# Side-chain swaps in a minibinder against a DUF4325 domain-containing protein

The target, a DUF4325 domain-containing protein from Gammaproteobacteria: MSIIINVGEEFYPRPAGRFYTDGSHSGQRFREEILVPAISQLGTNDKLIVDFSTVTMAGSSFLEESFGGLIRKRKITKEHLLNILEIITKRKIIKERVYEYINDAKPD

The starting design, a minibinder of 94 residues: NRLKRKVLRELRRILKKVRRAARRRLGREELERLERRLLRAIRDVLREVRREGDMELMDSLFSVASQIQEMPKGYMTPEQVAKEIRKDIRRLEQ

In silico complex, binder last:
């Protein structure tokens, strides 16, 4: 079953920071506590829909650690992530950054 | 497209100042002062962009503003912020 994550309502409307030590709503926390569990629950042909429509601001460090970190730290392949991921946003730049960070990321 | 060129000129000026901050290894208080100056410059240009209703230019200005705000918080170094601003400039140039 495809999974929809409303970032602003289920996480925070202004996520920022990279690591747990940067604050309560950082990219490391979003990745480890929300994205990874959701990805592990997807079935074949399911989508992970990450909805930023209720987010007023999302920091670059948050986006890179959340999505680039899936590849760097959790070893999810770019091909798999791009196949399952859909981004909903009122701000085109958020979607562009997420895909750029995914494409730029390399496994650690 | 005159407005886009004006925005690009401002972003390039901002990029130059952020790169200088990286080379000078400014401390937190100096970065906070730089942040306030750069956000004021962005606000001035954003007023004109908002009046024209250009959502893509508004998004780019908000993007750069958010990156500048991460600098004094320590979420990104000035060098990392400069790299992100350059990427934003390239997206607009296409």
């Amino acid at each position: 079953m495809s999974i929809i994550i409303n970032v602003g309502e289920e996480f925070y409307p202004r996520p920022a920071g990279r690591f747990y030590t940067d604050g309560s709503h950082s990219g490391q926390r979003f990745r480890e506590e929300i994205l990874v569990p959701a990805i592990s629950q997807l079935g074949t042909n399911d989508k992970l829909i990450v909805d930023f429509s209720t987010v007023t601001m999302a920091g670059s460090s948050f986006l890179e650690e959340s999505f680039g970190g899936l590849i760097r730290k959790r070893k999810i392949t770019k091909e798999h992530l791009l196949n399952i991921l859909e981004i909903i946003t009122k701000r085109k730049i958020i979607k562009e950054r997420v895909y750029e960070y995914i494409n730029d990321a390399k496994p650690d | 497209n005159r407005l886009k060129r004006k925005v690009l000129r401002e972003l390039r000026r901002i990029l130059k100042k952020v790169r200088r901050a990286a080379r000078r290894r400014l401390g937190r208080e100096e970065l906070e002062r730089l942040e306030r100056r750069l956000l004021r410059a962005i606000r001035d240009v954003l007023r004109e962009v908002r009046r024209e209703g250009d959502m893509e230019l508004m998004d780019s200005l908000f993007s750069v503003a958010s990156q500048i705000q991460e600098m004094p918080k320590g979420y990104m170094t000035p060098e990392q912020v400069a790299k992100e601003i350059r990427k934003d400039i390239r997206r607009l140039e296409q």

The site has three parts. A target helix presents Ile93 and Tyr101 among the charged Glu96, Arg97, Glu100 and Asp104; a second segment runs from target Met57 to Leu63; and target Ala16, Gly17 and Asp22 form a further patch. The binder meets them with helices 3 and 4 and the loop between. All structures and outcomes here are computed, not measured by experiment.

Each design is made from the incumbent, the best design so far, and compared with it. Residues belong to the binder unless identified as the target's.

## Ser66 to Gly, Glu70 to Tyr, Glu84 to Met

Once these swaps are made, the binder is predicted to grip the target far more loosely than the incumbent. No reliable bound arrangement emerges, so the new contacts are unknown. Glu70 originally hydrogen-bonds to target Ser61, and Glu84 to target Tyr101. Removing both carboxylates may cost those anchors, while glycine may destabilize helix 3.

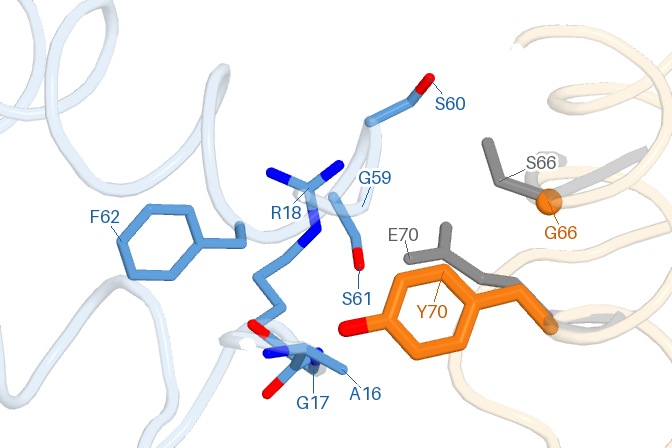
Glu70 to Tyr and Ser66 to Gly are overlaid on the earlier pose near target Gly59, Ser60 and Ser61, with old side chains gray, new ones orange and target residues blue. In every panel, a dashed line is a polar contact in that particular model; a bond that most other predictions lack is treated as absent in the text.

## Ser63 to Phe

The computed verdict on this swap is strongly beneficial. Serine hydrogen-bonds to target Arg97, whereas the phenyl ring rests against target Leu63, Ile93 and Arg97. Burying this largely nonpolar surface probably more than repays the lost bonds. Glu70, Met76 and Glu84 also gain contacts with target Ser60. Phe63 is carried forward in the new incumbent.

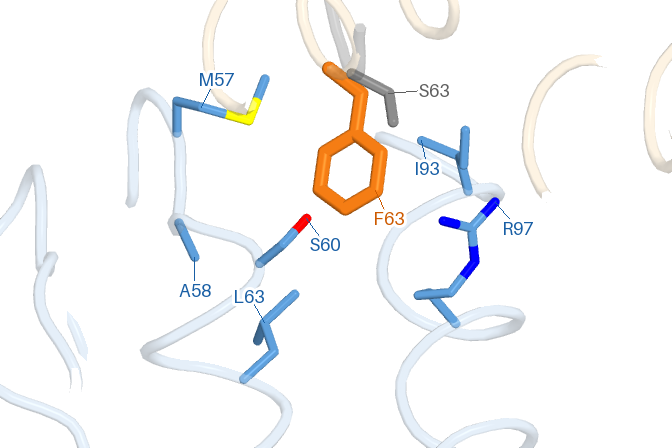
Ser63 to Phe is shown with target Met57, Leu63, Ile93 and Arg97.

## Phe62 to Met, Glu84 to Gly, Lys87 to Leu

The binder carrying these swaps falls far short of the incumbent in predicted binding. Met62 settles against target Met57, and Leu87 keeps lysine's packing against target Arg97 and Glu100. Gly84, however, replaces a salt bridge to target Arg97 and a hydrogen bond to target Tyr101 with only a backbone bond to that arginine. This is a plausible cause, though not an isolated one.

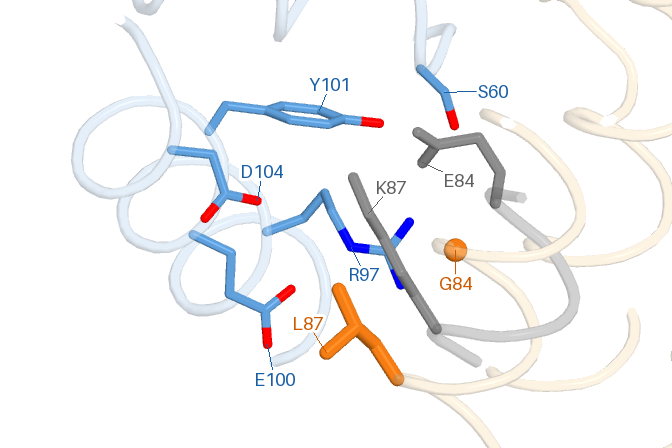
Lys87 to Leu and Glu84 to Gly are shown with target Arg97, Glu100 and Tyr101.

## Glu70 to Pro, Tyr75 to Phe, Asp88 to Asn

The modelled affinity with these swaps trails the incumbent's by a wide margin. Proline gives up Glu70's hydrogen bonds to target Ser60 and Ser61 and may distort helix 3. Phe75 preserves the ring's packing but loses the bond to the backbone of target Asp22, and neutral Asn88 cannot maintain the salt bridge to target Arg97. Any of these losses could contribute.

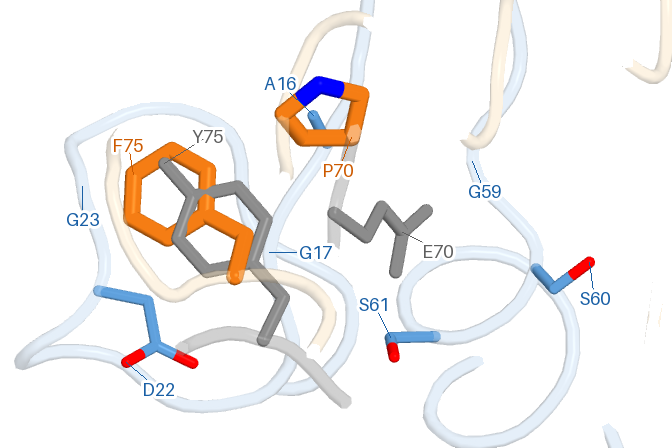
Tyr75 to Phe and Glu70 to Pro are shown with target Ala16, Asp22, Ser60 and Ser61.

## Asp59 to Glu, Ser60 to Pro, Arg91 to Glu

With these swaps, the binder is expected to hold the target much more loosely than the incumbent does. Glu59 retains the salt bridge to target Arg91. The binder's Glu91 pairs with target Arg97, but now faces like charges in target Glu96, arginine's former partner, and target Glu100. The pose shifts and Glu70 loses its hydrogen bonds. Repulsion and a proline within helix 3 are both plausible causes.

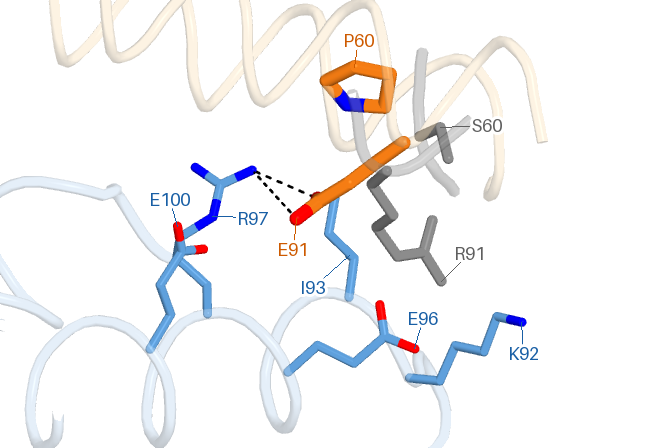
Arg91 to Glu and Ser60 to Pro are shown with target Ile93, Glu96, Arg97 and Glu100.

## Phe62 to Gln, Met76 to Leu, Lys87 to Arg

The predicted effect of this combination is negligible. Gln62 stays peripheral, like the phenylalanine, and Leu76 leans on target Ser61 instead of Ser60. Arg87 adds salt bridges to target Glu100 and Asp104. The contacts do not explain why these bring no net gain, and the incumbent stays.

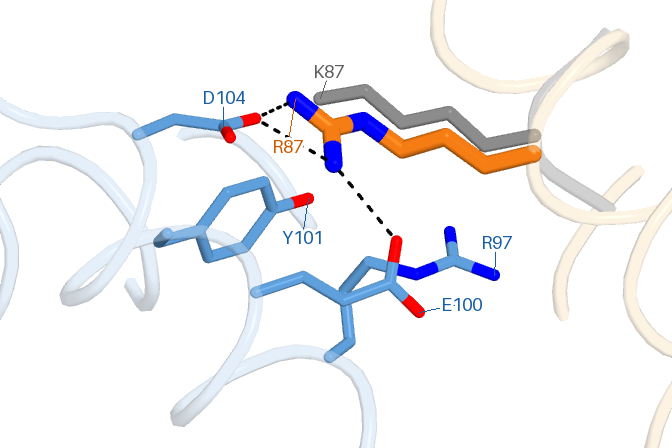
Lys87 to Arg is shown with target Arg97, Glu100, Tyr101 and Asp104.

## Arg91 to Lys

The binder carrying this swap underperforms the incumbent in modelled binding. Arginine lies against target Ile93 and forms a salt bridge with target Glu96, whereas lysine only grazes that glutamate. Positive charge alone seems insufficient here; arginine's longer reach and broad guanidinium group probably matter.

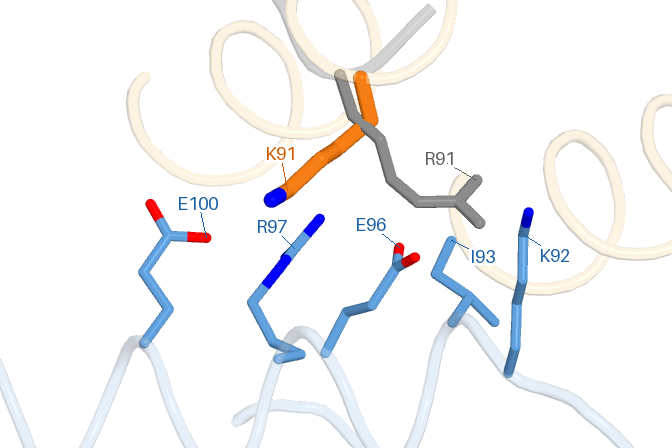
Arg91 to Lys is shown with target Lys92, Ile93 and Glu96.

## Tyr75 to Trp, Glu84 to Thr, Arg91 to Glu

The affinity predicted for this design lies far below the incumbent's. Trp75 covers the same patch as tyrosine and hydrogen-bonds to target Asp22. The short Thr84 loses glutamate's bonds to target Arg97 and Tyr101, and Glu91 again sits near target Glu96 and Glu100. The two helix 4 swaps are therefore the likelier liabilities.

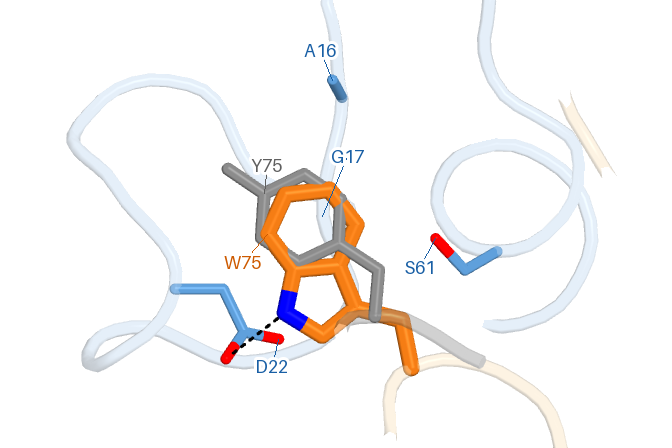
Tyr75 to Trp is shown with target Ala16, Gly17 and Asp22.

## Phe63 to Glu, Tyr75 to Gln, Asp88 to Trp

After these swaps, the predicted grip is far weaker than the incumbent's, and the binder cannot be placed with confidence. The design removes two packed aromatic rings along with Asp88's salt bridge to target Arg97. A carboxylate is also likely to be costly to bury beside target Leu63 and Ile93.

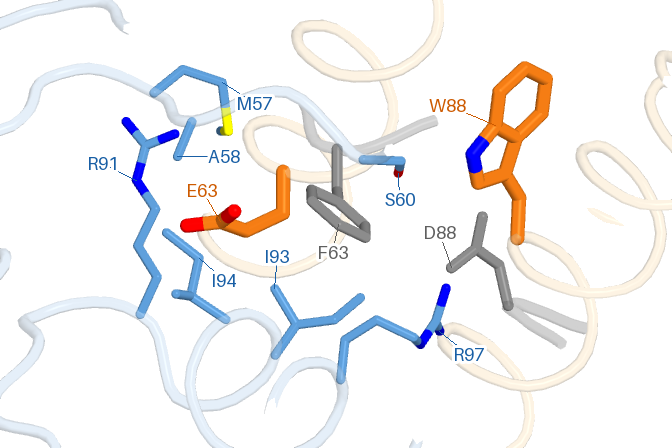
Phe63 to Glu and Asp88 to Trp are overlaid on the earlier pose near target Met57, Ile93, Ile94 and Arg97.

## Glu56 to Asp, Phe62 to Glu, Lys87 to Arg

The computed verdict on these swaps is beneficial. Asp56 keeps the contact with target Lys92, while Glu62 turns a marginal position into a salt bridge with target Arg91. Arg87 pairs with target Glu100 and Asp104, and Phe63 now also reaches target Ile94. Better charge matching is a reasonable explanation, but no single swap earns the credit, particularly as Arg87 makes the same bridges in an earlier design without net gain. All three pass into the new incumbent.

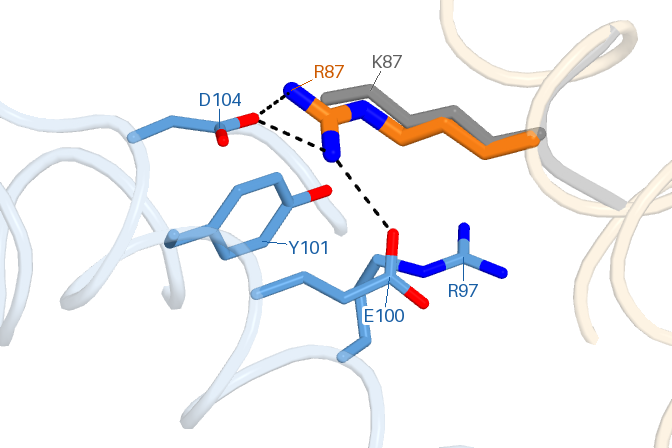
Lys87 to Arg is shown beside target Arg97, Glu100, Tyr101 and Asp104.

## Gln67 to Asn, Met76 to Leu, Gln80 to Glu

This design roughly matches the incumbent in predicted binding. Asn67 hydrogen-bonds to target Ser60 as glutamine does, adding a bond to its backbone, and Leu76 touches target Ser60 and Ser61. Glu80 gains a salt bridge with target Arg18. Contacts lost by Phe63 and Glu70 may offset these additions, and none of the swaps is kept.

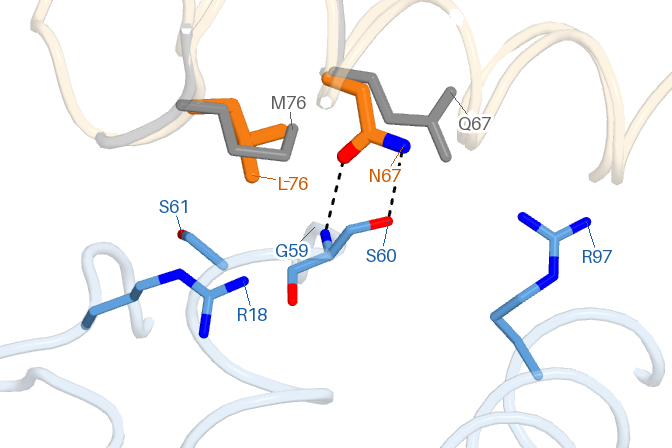
Gln67 to Asn and Met76 to Leu are shown with target Arg18, Ser60 and Ser61.

## Asp59 to Tyr, Tyr75 to Arg, Glu84 to Asp

The computed affinity of this design falls far behind the incumbent's. Tyr59 still contacts target Arg91, although Glu62 loses its bridge to that residue. Arg75 pairs with target Asp22 but abandons the packing against target Ala16 and Gly17, which may suit a flat ring better. Asp84 retains the bonds to target Arg97 and Tyr101 but no longer reaches target Ser60. These effects cannot be separated.

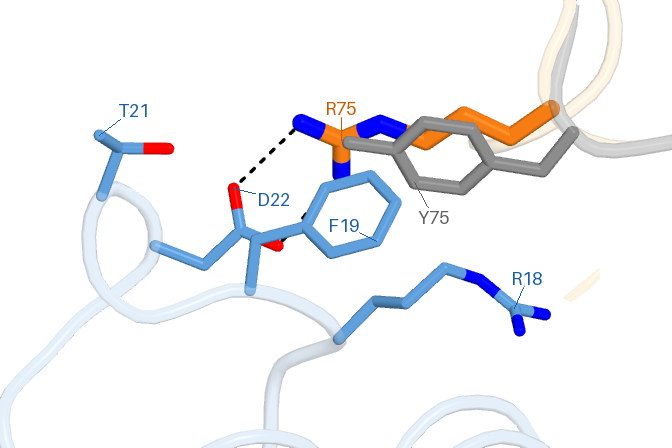
Tyr75 to Arg is shown near target Arg18, Phe19 and Asp22, with the old binder laid onto the new pose.

## Asp88 to Ile

Once this swap is made, the binder is expected to grip far more loosely than the incumbent. The salt bridge to target Arg97 disappears, and isoleucine merely brushes target Ile93. Arg87 is also left near the like charge of target Arg97, suggesting that aspartate both anchors helix 4 and eases the crowding of positive charges.

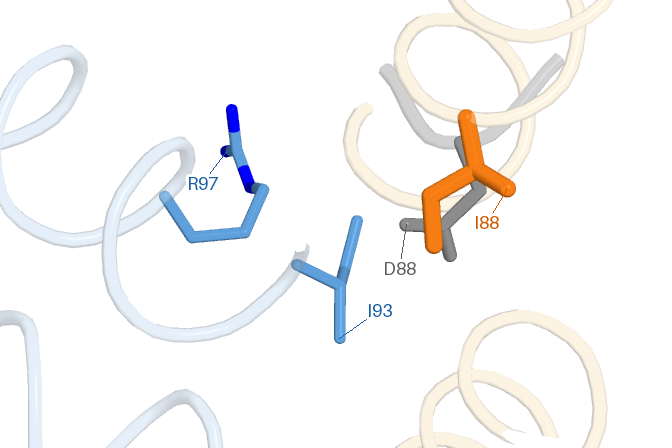
Asp88 to Ile is shown with target Ile93 and Arg97.

## Gln67 to His, Tyr75 to Lys, Arg91 to Leu

The predicted effect of these swaps is strongly detrimental. His67 keeps a hydrogen bond to target Ser60, but Lys75 scarcely engages the patch that tyrosine covers. Leu91 leaves target Ile93 and Glu96 for target Arg97, and the pose shifts. Losing both the ring and arginine's salt bridge probably loosens separate parts of the interface.

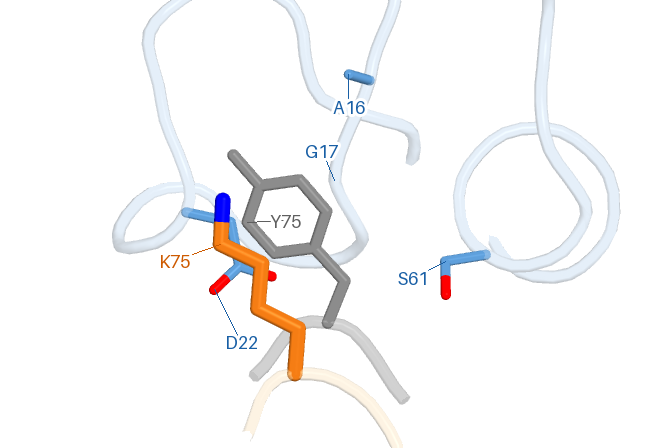
Tyr75 to Lys is shown with target Ala16, Gly17 and Asp22.

## Glu62 to Ala, Glu84 to Asp, Arg87 to Tyr

The binder carrying these swaps greatly underperforms the incumbent in modelled binding. Ala62 loses the salt bridge to target Arg91, and Asp84 keeps its bond to target Tyr101 but here misses target Arg97. Tyr87 hydrogen-bonds to target Asp104 in place of arginine's ion pairs. The combined loss of charge pairing is the likely explanation.

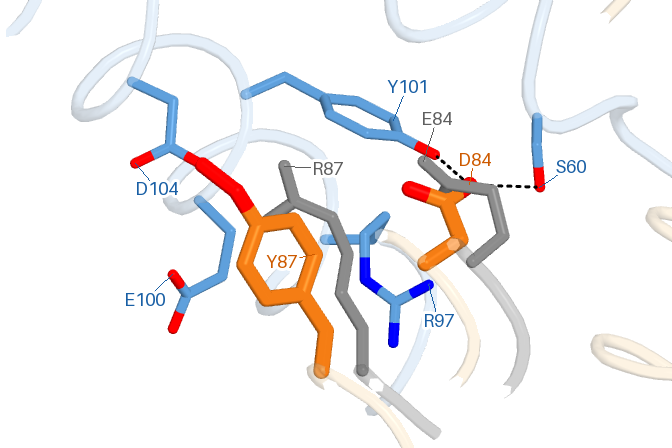
Arg87 to Tyr and Glu84 to Asp are shown with target Arg97, Glu100, Tyr101 and Asp104.

## Met76 to Leu

The predicted affinity with this swap about equals the incumbent's. The loop residue's contact moves from target Ser60 to Ser61, and either nonpolar side chain appears adequate, in keeping with the earlier designs containing Leu76. Methionine is retained.

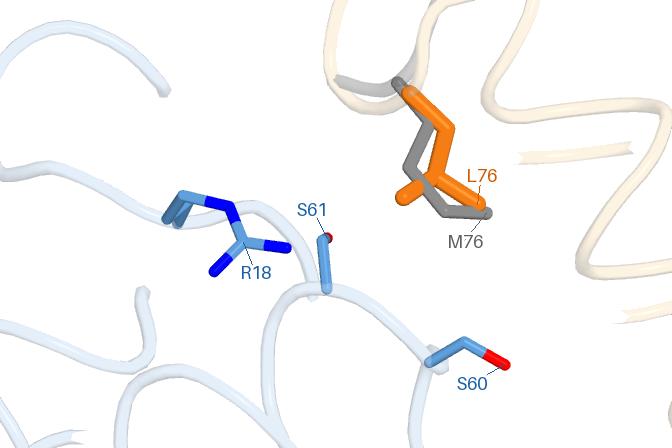
Met76 to Leu is shown with target Arg18, Ser60 and Ser61.

## Glu84 to Ile

With this swap, the binder is predicted to hold the target far more weakly than the incumbent does. No dependable complex is obtained, leaving isoleucine's contacts unknown. It cannot reproduce glutamate's salt bridge to target Arg97 or hydrogen bond to target Tyr101, and because the swap is made alone, it points directly to the importance of Glu84.

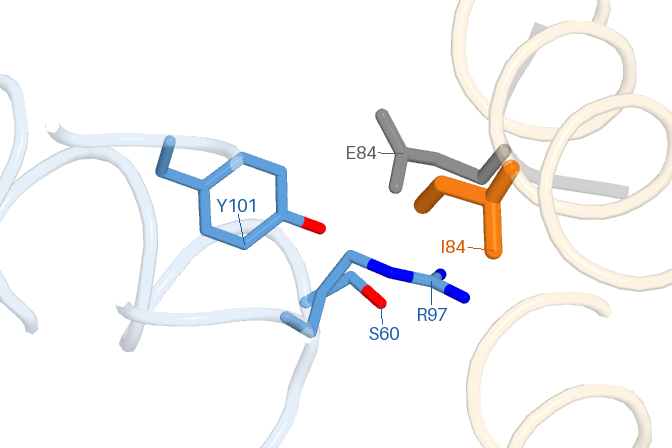
Glu84 to Ile is overlaid on the earlier pose near target Ser60, Arg97 and Tyr101.

## The resulting design and the target's preferences

The best design overall carries Glu56 to Asp, Phe62 to Glu, Ser63 to Phe and Lys87 to Arg. It is predicted to bind far better than the starting design, with a confidently modelled interface.

Its sequence: NRLKRKVLRELRRILKKVRRAARRRLGREELERLERRLLRAIRDVLREVRREGDMDLMDSLEFVASQIQEMPKGYMTPEQVAKEIRRDIRRLEQ

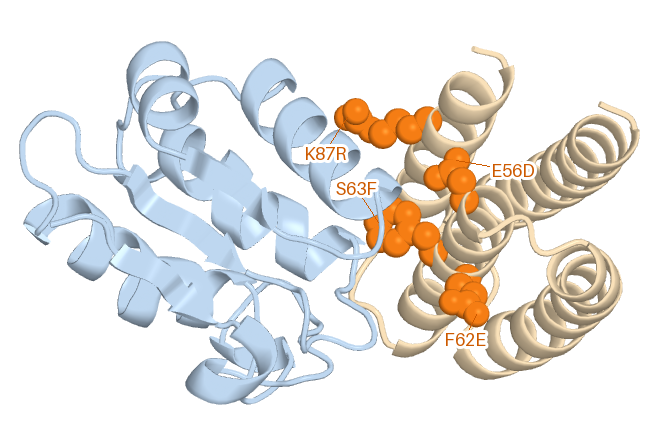
The final complex is shown with the target pale blue, the binder pale orange and side chains that differ from the start as orange spheres.

The predictions favor a hydrophobic anchor surrounded by matched charges. Single swaps give the firmest evidence: phenylalanine at binder position 63 against target Leu63, Ile93 and Ile94; Glu84 and Asp88 around target Arg97; and arginine rather than lysine at position 91, reaching target Glu96.

Combined swaps suggest, less certainly, an acid at position 62 facing target Arg91, arginine at 87 facing target Glu100 and Asp104, Glu70 bonding to target Ser60 and Ser61, and tyrosine at 75 over target Ala16, Gly17 and Asp22. Position 76 accepts methionine or leucine, and 67 appears to accept either amide.

The predictions disfavor removing the acids at 84 and 88. Designs with an acid at 63 or 91, a flexible polar chain at 75, or proline or glycine in the contacting helices also fare poorly, although those changes always come with others.